The starting design is a 74-residue helical minibinder that lays its second helix against the HTH-type transcriptional regulator NsrR, with its first and third helices adding contacts at the edges. Every structure and effect described here comes from computational prediction, and none has been measured.

Target sequence: MKLTLYSDYSLRVLMYAARKDERVQIDEIAKFYGISKNHLTKVVNNLATLGYLETTRGRGGGIRIKMAPEEINIGALIRKTEENFTLVECFDRETNTCPIAGICGLQNVLGEALNAYLSVLDKYTLQDVLFRKIAL

Starting design: NRAEREARRLLRDGREKLEEYRKNGASRKDALFYLVMLYDRKDEIQRMEGPISPEVKKQLETLMEEFKKYIRSQ

Modelled complex:
């Protein structure tokens, strides 16, 4: 299972901003990761709407972490940034849609796997993954 | 391959940043922040599909040590 590009970029932005712990321009993050500024602008706007970042427009503006990293649950974040965690597409299949899709064994197994994945992420905050020891 | 391209880009960008710091000065905090980001990015690239040449790996290690020397001199 892969995170969407949107969730991946959301994590990168939050880690960068939390580690910097001061105002930073979107261009700085885009340059560091080699990512389109247009893609990052959309990500930043959504994270600000969700309350994780604050943004300031104009000269001297930028983004800054708003929510404390120890309060940013990874599982909760991913649930908000992933557009479609729900159901395999067995209901959207052609006209041969399975009439027992609600009790389909494969759908139940995949649902259990998704819950286990998210349950692991629920154990961690952004703070838990920020720290890195470097011997100087 | 992608891993090699990203590693060479990281090396180039890291060298440019260190040169900028040497010329213009940088706070210990700023230099340490960048070194942390370099280590994280290097680890990510190593998990990408495709080998990174031994030469580039060694040059990245050298760059990390030069950053450490810069920070220690601050």
């Amino acid at each position: 299972m892969k995170l969407t590009l949107y969730s991946d970029y959301s994590l990168r932005v939050l880690m960068y901003a939390a580690r910097k712990d001061e105002r930073v321009q979107i261009d700085e993050i885009a340059k560091f990761y080699g990512i389109s500024k247009n893609h990052l602008t959309k990500v930043v706007n959504n994270l600000a709407t969700l309350g994780y970042l604050e943004t300031t427009r104009g000269r001297g503006g930028g983004i800054r972490i708003k929510m404390a990293p120890e309060e940013i649950n990874i599982g909760a974040l991913i649930r908000k940034t992933e557009e479609n965690f729900t159901l395999v597409e067995c209901f959207d299949r052609e006209t041969n849609t399975c009439p027992i899709a609600g009790i389909c064994g494969l759908q139940n197994v995949l649902g259990e796997a998704l819950n286990a994945y998210l349950s692991v992420l629920d154990k961690y905050t952004l703070q838990d993954v920020l720290f890195r020891k470097i011997a100087l | 391959n992608r891993a090699e391209r990203e590693a060479r880009r990281l090396l180039r960008d890291g060298r440019e940043k260190l040169e900028e710091y040497r010329k213009n000065g940088a706070s210990r905090k700023d230099a340490l922040f960048y070194l942390v980001m370099l280590y994280d990015r290097k680890d990510e690239i190593q998990r990408m599909e495709g080998p990174i040449s031994p030469e580039v790996k060694k040059q990245l290690e050298t760059l990390m040590e030069e950053f450490k020397k810069y920070i220690r001199s601050q």

On helix 2, the binder's Phe33 and Met37 sit against a target patch formed by Tyr16, Arg19, Lys20 and Phe32. Further along, its acidic Asp40, Asp43 and Glu44 meet the target's Arg12, Arg19 and Arg132. Helix 1 reaches the target backbone through Arg9, while helix 3 holds the target's C-terminal Ala135 and Leu136. Each step is compared with the parent, meaning the best design so far.

## Step 1: K58R

With K58R, the binder's predicted engagement with the target remains about steady. Neither lysine nor arginine makes a lasting target contact from this helix 3 position, and the charge is conserved, so the interface has little to respond to. The parent keeps Lys58.

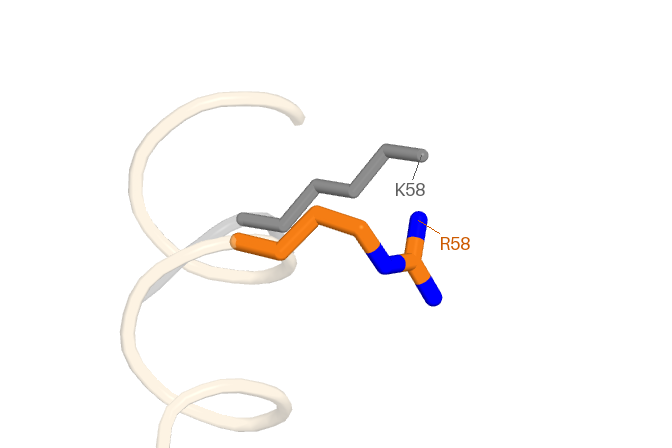
K58R is shown with the old side chain gray and the new one orange; target residues, blue in the close-ups, are too distant to be drawn here. Each close-up shows one of several predicted models, with close polar atoms joined by dashes; only those that persist from model to model count as bonds in the text.

## Step 2: R9Y

R9Y is expected to make the binder a looser partner. Arg9 on helix 1 hydrogen-bonds to the backbone of the target's Lys31 and Phe32, whereas tyrosine finds no stable contact. Arginine's flexible reach and hydrogen-bond donors suit exposed backbone carbonyls, which a stiff ring probably cannot approach as well. Arg9 stays.

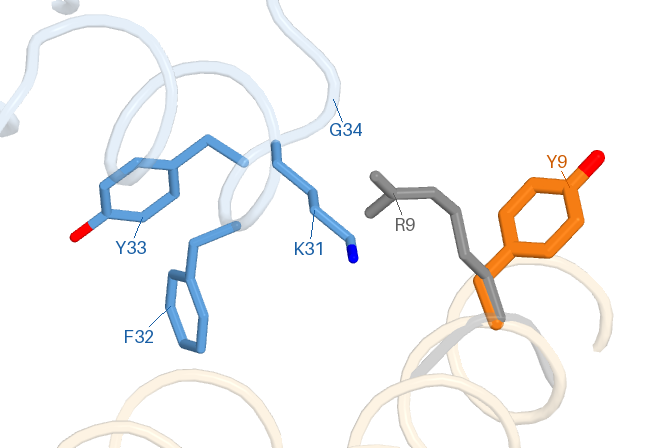
R9Y is shown beside target residues Lys31, Phe32, Tyr33 and Gly34.

## Step 3: M37F

M37F is predicted to make the design bind far worse. Met37 lies in the middle of helix 2, against the target's Tyr16, Arg19 and Phe32, and with phenylalanine there the binder cannot be placed reliably. Both residues are hydrophobic, so shape is the likely issue: methionine can bend into a space that may not admit a rigid ring. The change is dropped.

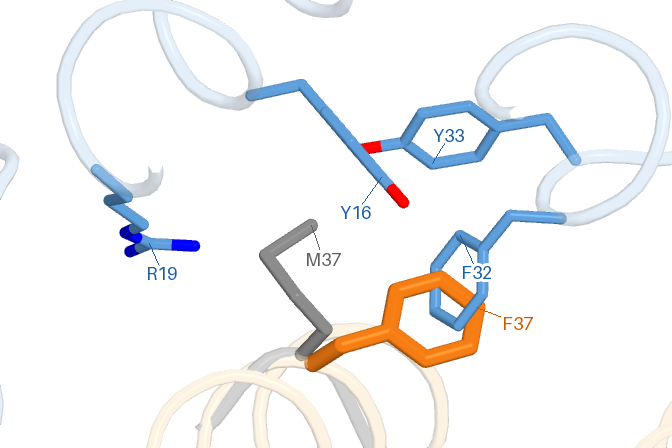
M37F, overlaid on the parent's pose, is shown with target residues Tyr16, Arg19, Phe32 and Tyr33.

## Step 4: L38M

The modelled interface with L38M is better than the parent's. Leucine and methionine at this helix 2 position each only graze the target's Phe32, so the contacts do not explain the gain. A more flexible side chain may settle more easily at the edge of the patch. Met38 is carried forward.

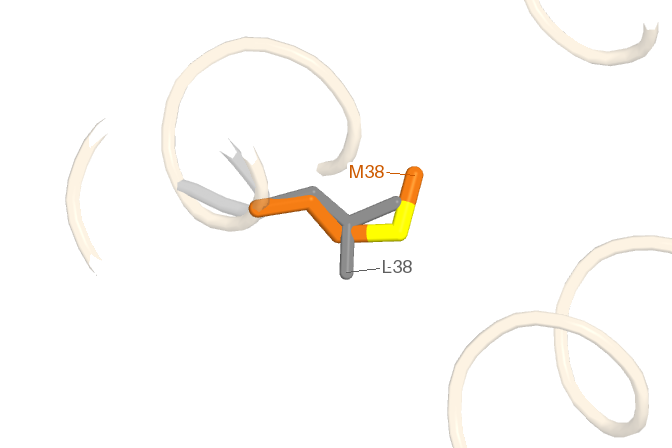
L38M is shown with no target residue near enough to be drawn.

## Step 5: F33Y

F33Y comes out as strongly unfavorable for predicted binding. Phe33 on helix 2 rests against the target's Tyr16, Arg19 and Lys20, while the tyrosine variant has no trustworthy bound arrangement. The only addition is a hydroxyl, which might crowd the site or become buried without a hydrogen-bond partner. Phe33 is retained.

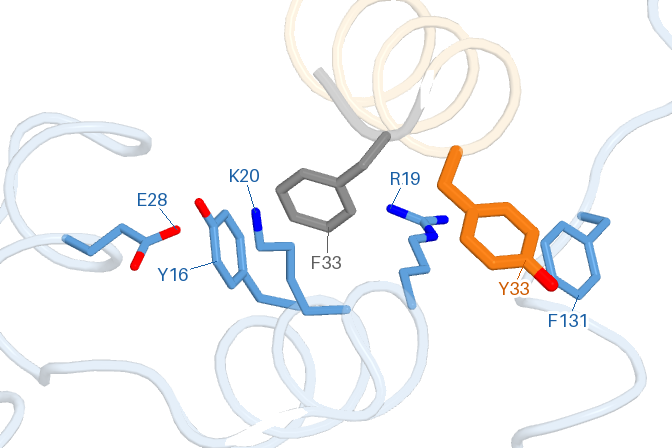
F33Y is shown among target residues Tyr16, Arg19, Lys20, Glu28 and Phe131.

## Step 6: K68F

The K68F variant's computed engagement with the target weakens. Lys68 on helix 3 hydrogen-bonds to the backbone of target Ala135, and phenylalanine trades that for packing against Leu136. Elsewhere, binder Leu32 gains contact with Leu136, and binder Asp40 leans on target Arg19 but loses its salt bridge to Arg132. The extra packing apparently does not repay the lost polar interactions, and Lys68 stays.

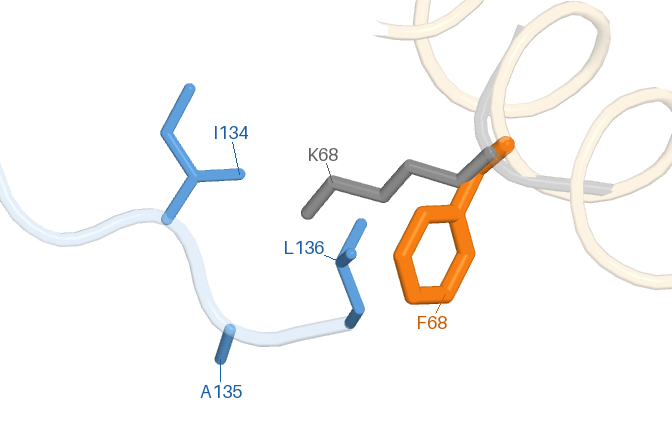
K68F is shown next to target residues Ile134, Ala135 and Leu136.

## Step 7: D43E

With D43E built in, the target is expected to find the binder much the same partner. Either acid on helix 2 forms a salt bridge with target Arg132, suggesting that charge matters more here than length. Binder Val36 and Arg72 also gain packing against target Arg132 and Leu136, respectively, without evident benefit. The parent is unchanged.

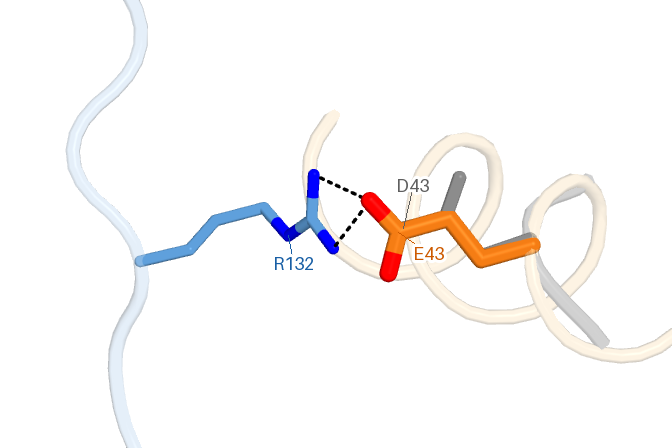
D43E is shown with the target's Arg132.

## Step 8: D40Q

D40Q makes the design a worse binder in the prediction. Asp40 on helix 2 forms salt bridges with the target's Arg19 and Arg132. Glutamine hydrogen-bonds to Arg19 and lies against it, but no longer engages Arg132. A neutral amide is probably a poor substitute for a negative charge between arginines, and the change is not kept.

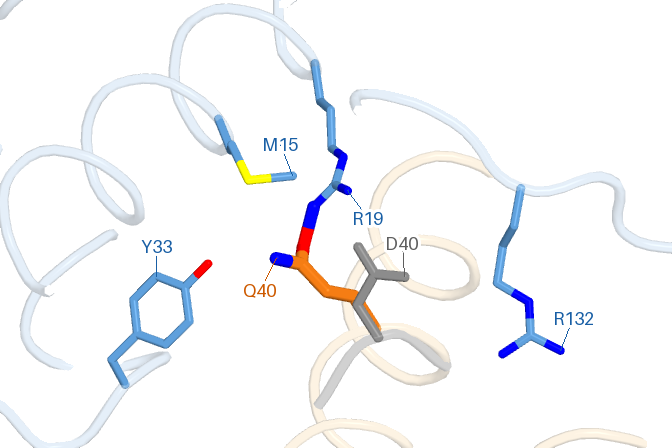
D40Q is shown with target residues Met15, Arg19, Tyr33 and Arg132.

## Step 9: F33N

The predicted interface for F33N falls far below the parent's. Asparagine removes the ring that covers the target's Tyr16, Arg19 and Lys20, and no dependable complex emerges. A small polar group presumably cannot replace that broad nonpolar surface. Together with F33Y, this suggests that the site tolerates added polarity poorly. Phe33 remains.

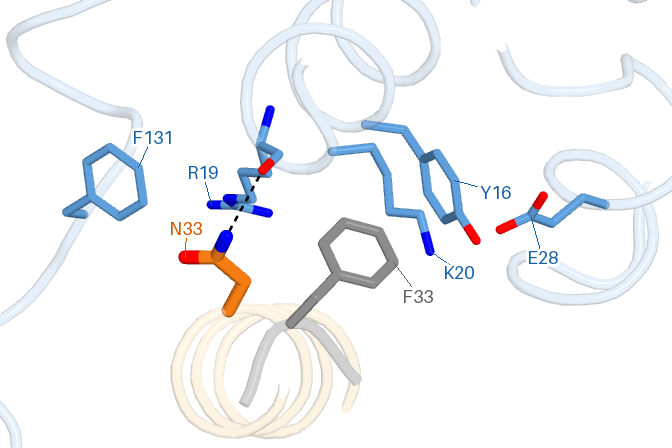
F33N is shown among target residues Tyr16, Arg19, Lys20, Glu28 and Phe131.

## Step 10: K29E

K29E is computed to be unfavorable for binding. In the parent, Lys29 near the start of helix 2 forms a salt bridge with the target's Glu22, while glutamate makes no consistent contact. The reversal removes an attraction and may add repulsion, especially with binder Asp30 next door. Lys29 is kept.

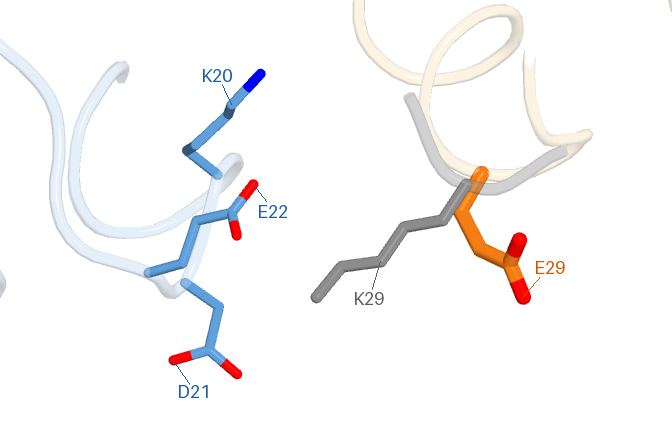
K29E is shown near target residues Lys20, Asp21 and Glu22.

## Step 11: Y39L

With Y39L, predicted engagement with the target strengthens. Tyrosine and leucine at this helix 2 position both lie against the target's Arg132 and Ile134, so the contact partners alone do not account for the difference. Leucine may simply fit more comfortably beside the isoleucine and the arginine's hydrocarbon stem. This variant, carrying Met38 and Leu39, becomes the parent.

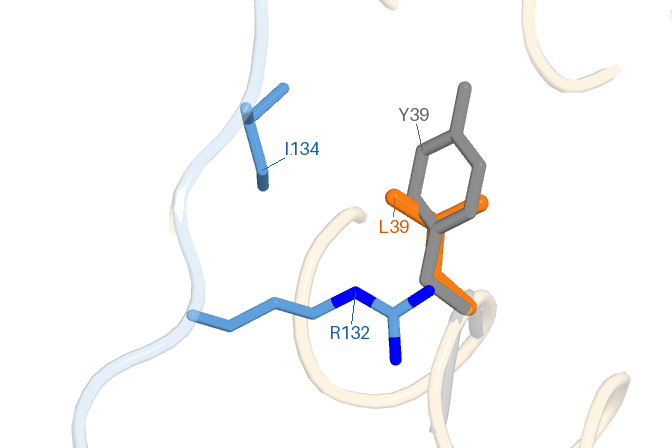
Y39L is shown with target residues Arg132 and Ile134.

## Step 12: D40L

Introducing D40L is expected to give the target a looser partner. Leucine still touches the target's Arg19 and Arg132, but cannot form aspartate's salt bridges. Binder Leu32 gains contact with target Leu136, while binder Leu35 and Ile71 lose their packing against Ile134 and Leu136, respectively. As with D40Q, the missing charge is the likely cost, and Asp40 stays.

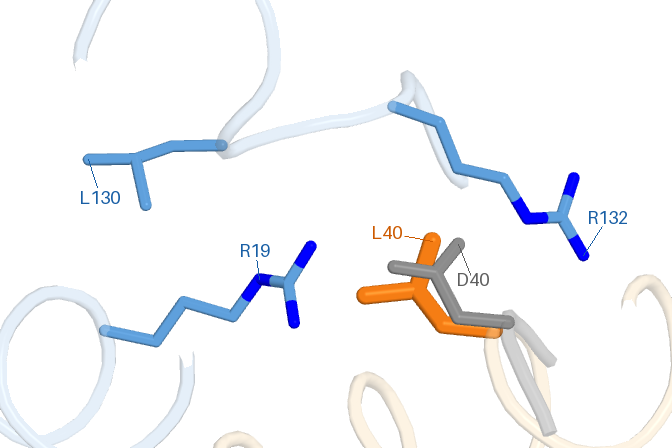
D40L is shown with target residues Arg19, Leu130 and Arg132.

## Step 13: E44D

E44D leaves predicted binding about where it is. The salt bridge from this helix 2 position to the target's Arg12 survives the shorter side chain, perhaps because arginine is flexible enough to make up the distance. The parent keeps Glu44.

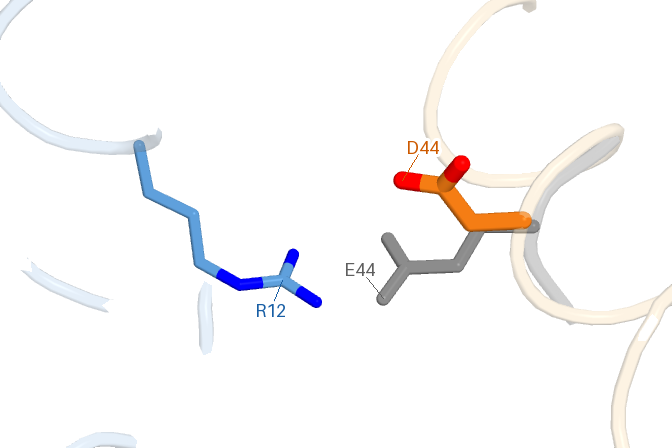
E44D is shown with the target's Arg12.

## Step 14: M37Y

For M37Y, the computed interface is far worse than the parent's. Methionine's fit against the target's Tyr16, Arg19 and Phe32 gives way to a complex too uncertain to interpret. Phenylalanine behaves the same way, which points to the bulky ring as the problem more than the hydroxyl. Met37 is retained.

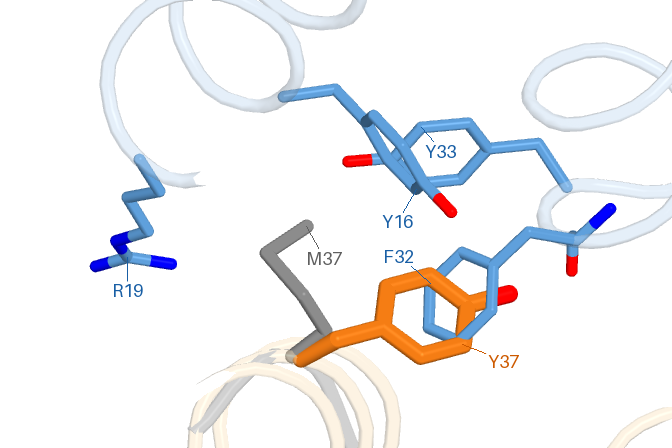
M37Y, overlaid on the parent's pose, is shown with target residues Tyr16, Arg19, Phe32 and Tyr33.

## Step 15: D13V

D13V is favorable for modelled binding. Asp13 on helix 1 forms a salt bridge with the target's Lys31; valine instead packs against that lysine, and binder Leu10 gains contact with target Phe32. Salt bridges at an interface's edge often contribute little because water competes for the charges, so a broader nonpolar contact may be worth more. Val13 joins the parent.

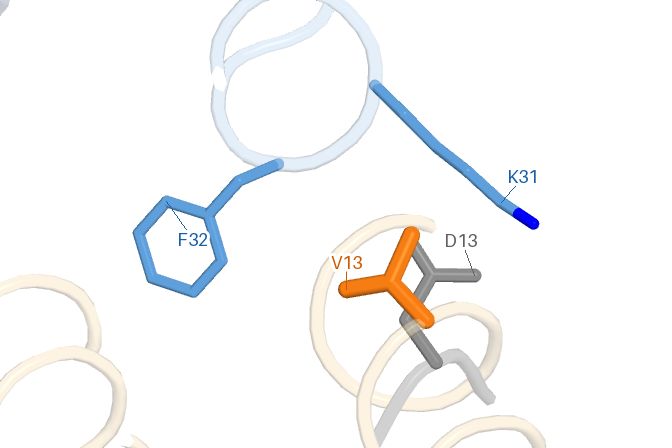
D13V is shown beside target residues Lys31 and Phe32.

## Step 16: L39E

The L39E variant's engagement with the target is predicted to hold roughly steady. Glutamate rests against the target's Arg132 and Ile134 as leucine does, with no salt bridge appearing. Since it matches leucine, which outperforms tyrosine, moderate size may matter more here than hydrophobicity. Leu39 stays.

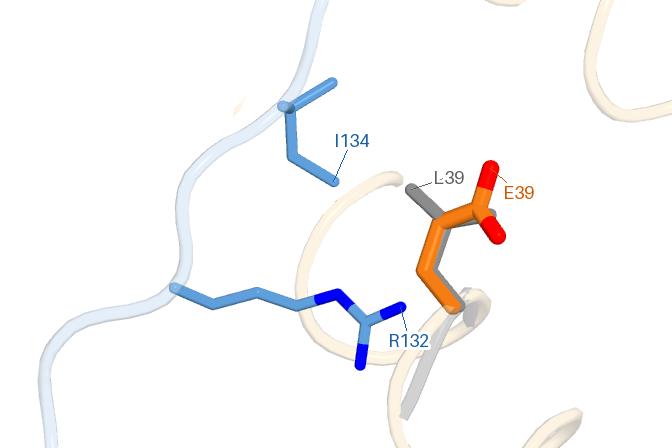
L39E is shown with target residues Arg132 and Ile134.

## The resulting design and what NsrR favors

The best design overall combines L38M, Y39L and D13V. It ranks far above the start, and its interface is predicted with confidence.

Final design: NRAEREARRLLRVGREKLEEYRKNGASRKDALFYLVMMLDRKDEIQRMEGPISPEVKKQLETLMEEFKKYIRSQ

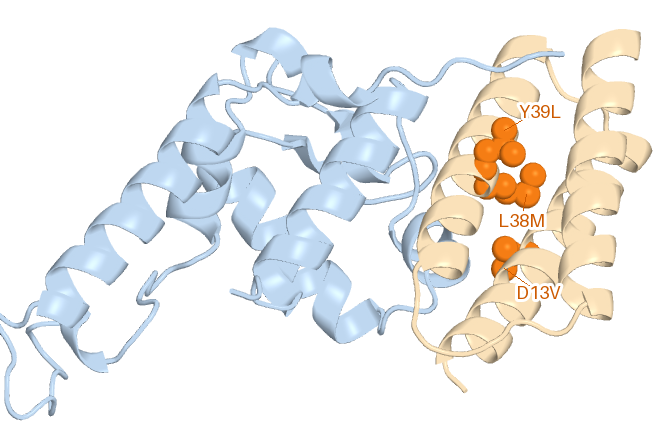
The whole final complex is shown with the target pale blue, the binder pale orange and the side chains that differ from the start as orange spheres.

The predictions favor a closely fitted nonpolar center on helix 2, with Phe33 and Met37 covering the target's Tyr16, Arg19, Lys20 and Phe32. These are the most sensitive positions tested: avoid tyrosine or asparagine at 33 and aromatic rings at 37.

Around that center, they favor complementary charges. Binder Asp40, between target Arg19 and Arg132, does better than either neutral replacement, while positions 43 and 44 accept either acid. Lys29 suits the target's Glu22, and an acid there is best avoided. The binder's Arg9 and Lys68 both outperform the aromatics tried, probably because they can reach the target backbone, although in the final model Arg9 rests against target Gly34 without its earlier hydrogen bonds.

At the edges, the predictions favor modest packing side chains on the binder: valine at 13 against target Lys31, methionine at 38, which meets target Phe32 in the final model, and leucine or glutamate in place of tyrosine at 39, against target Arg132 and Ile134.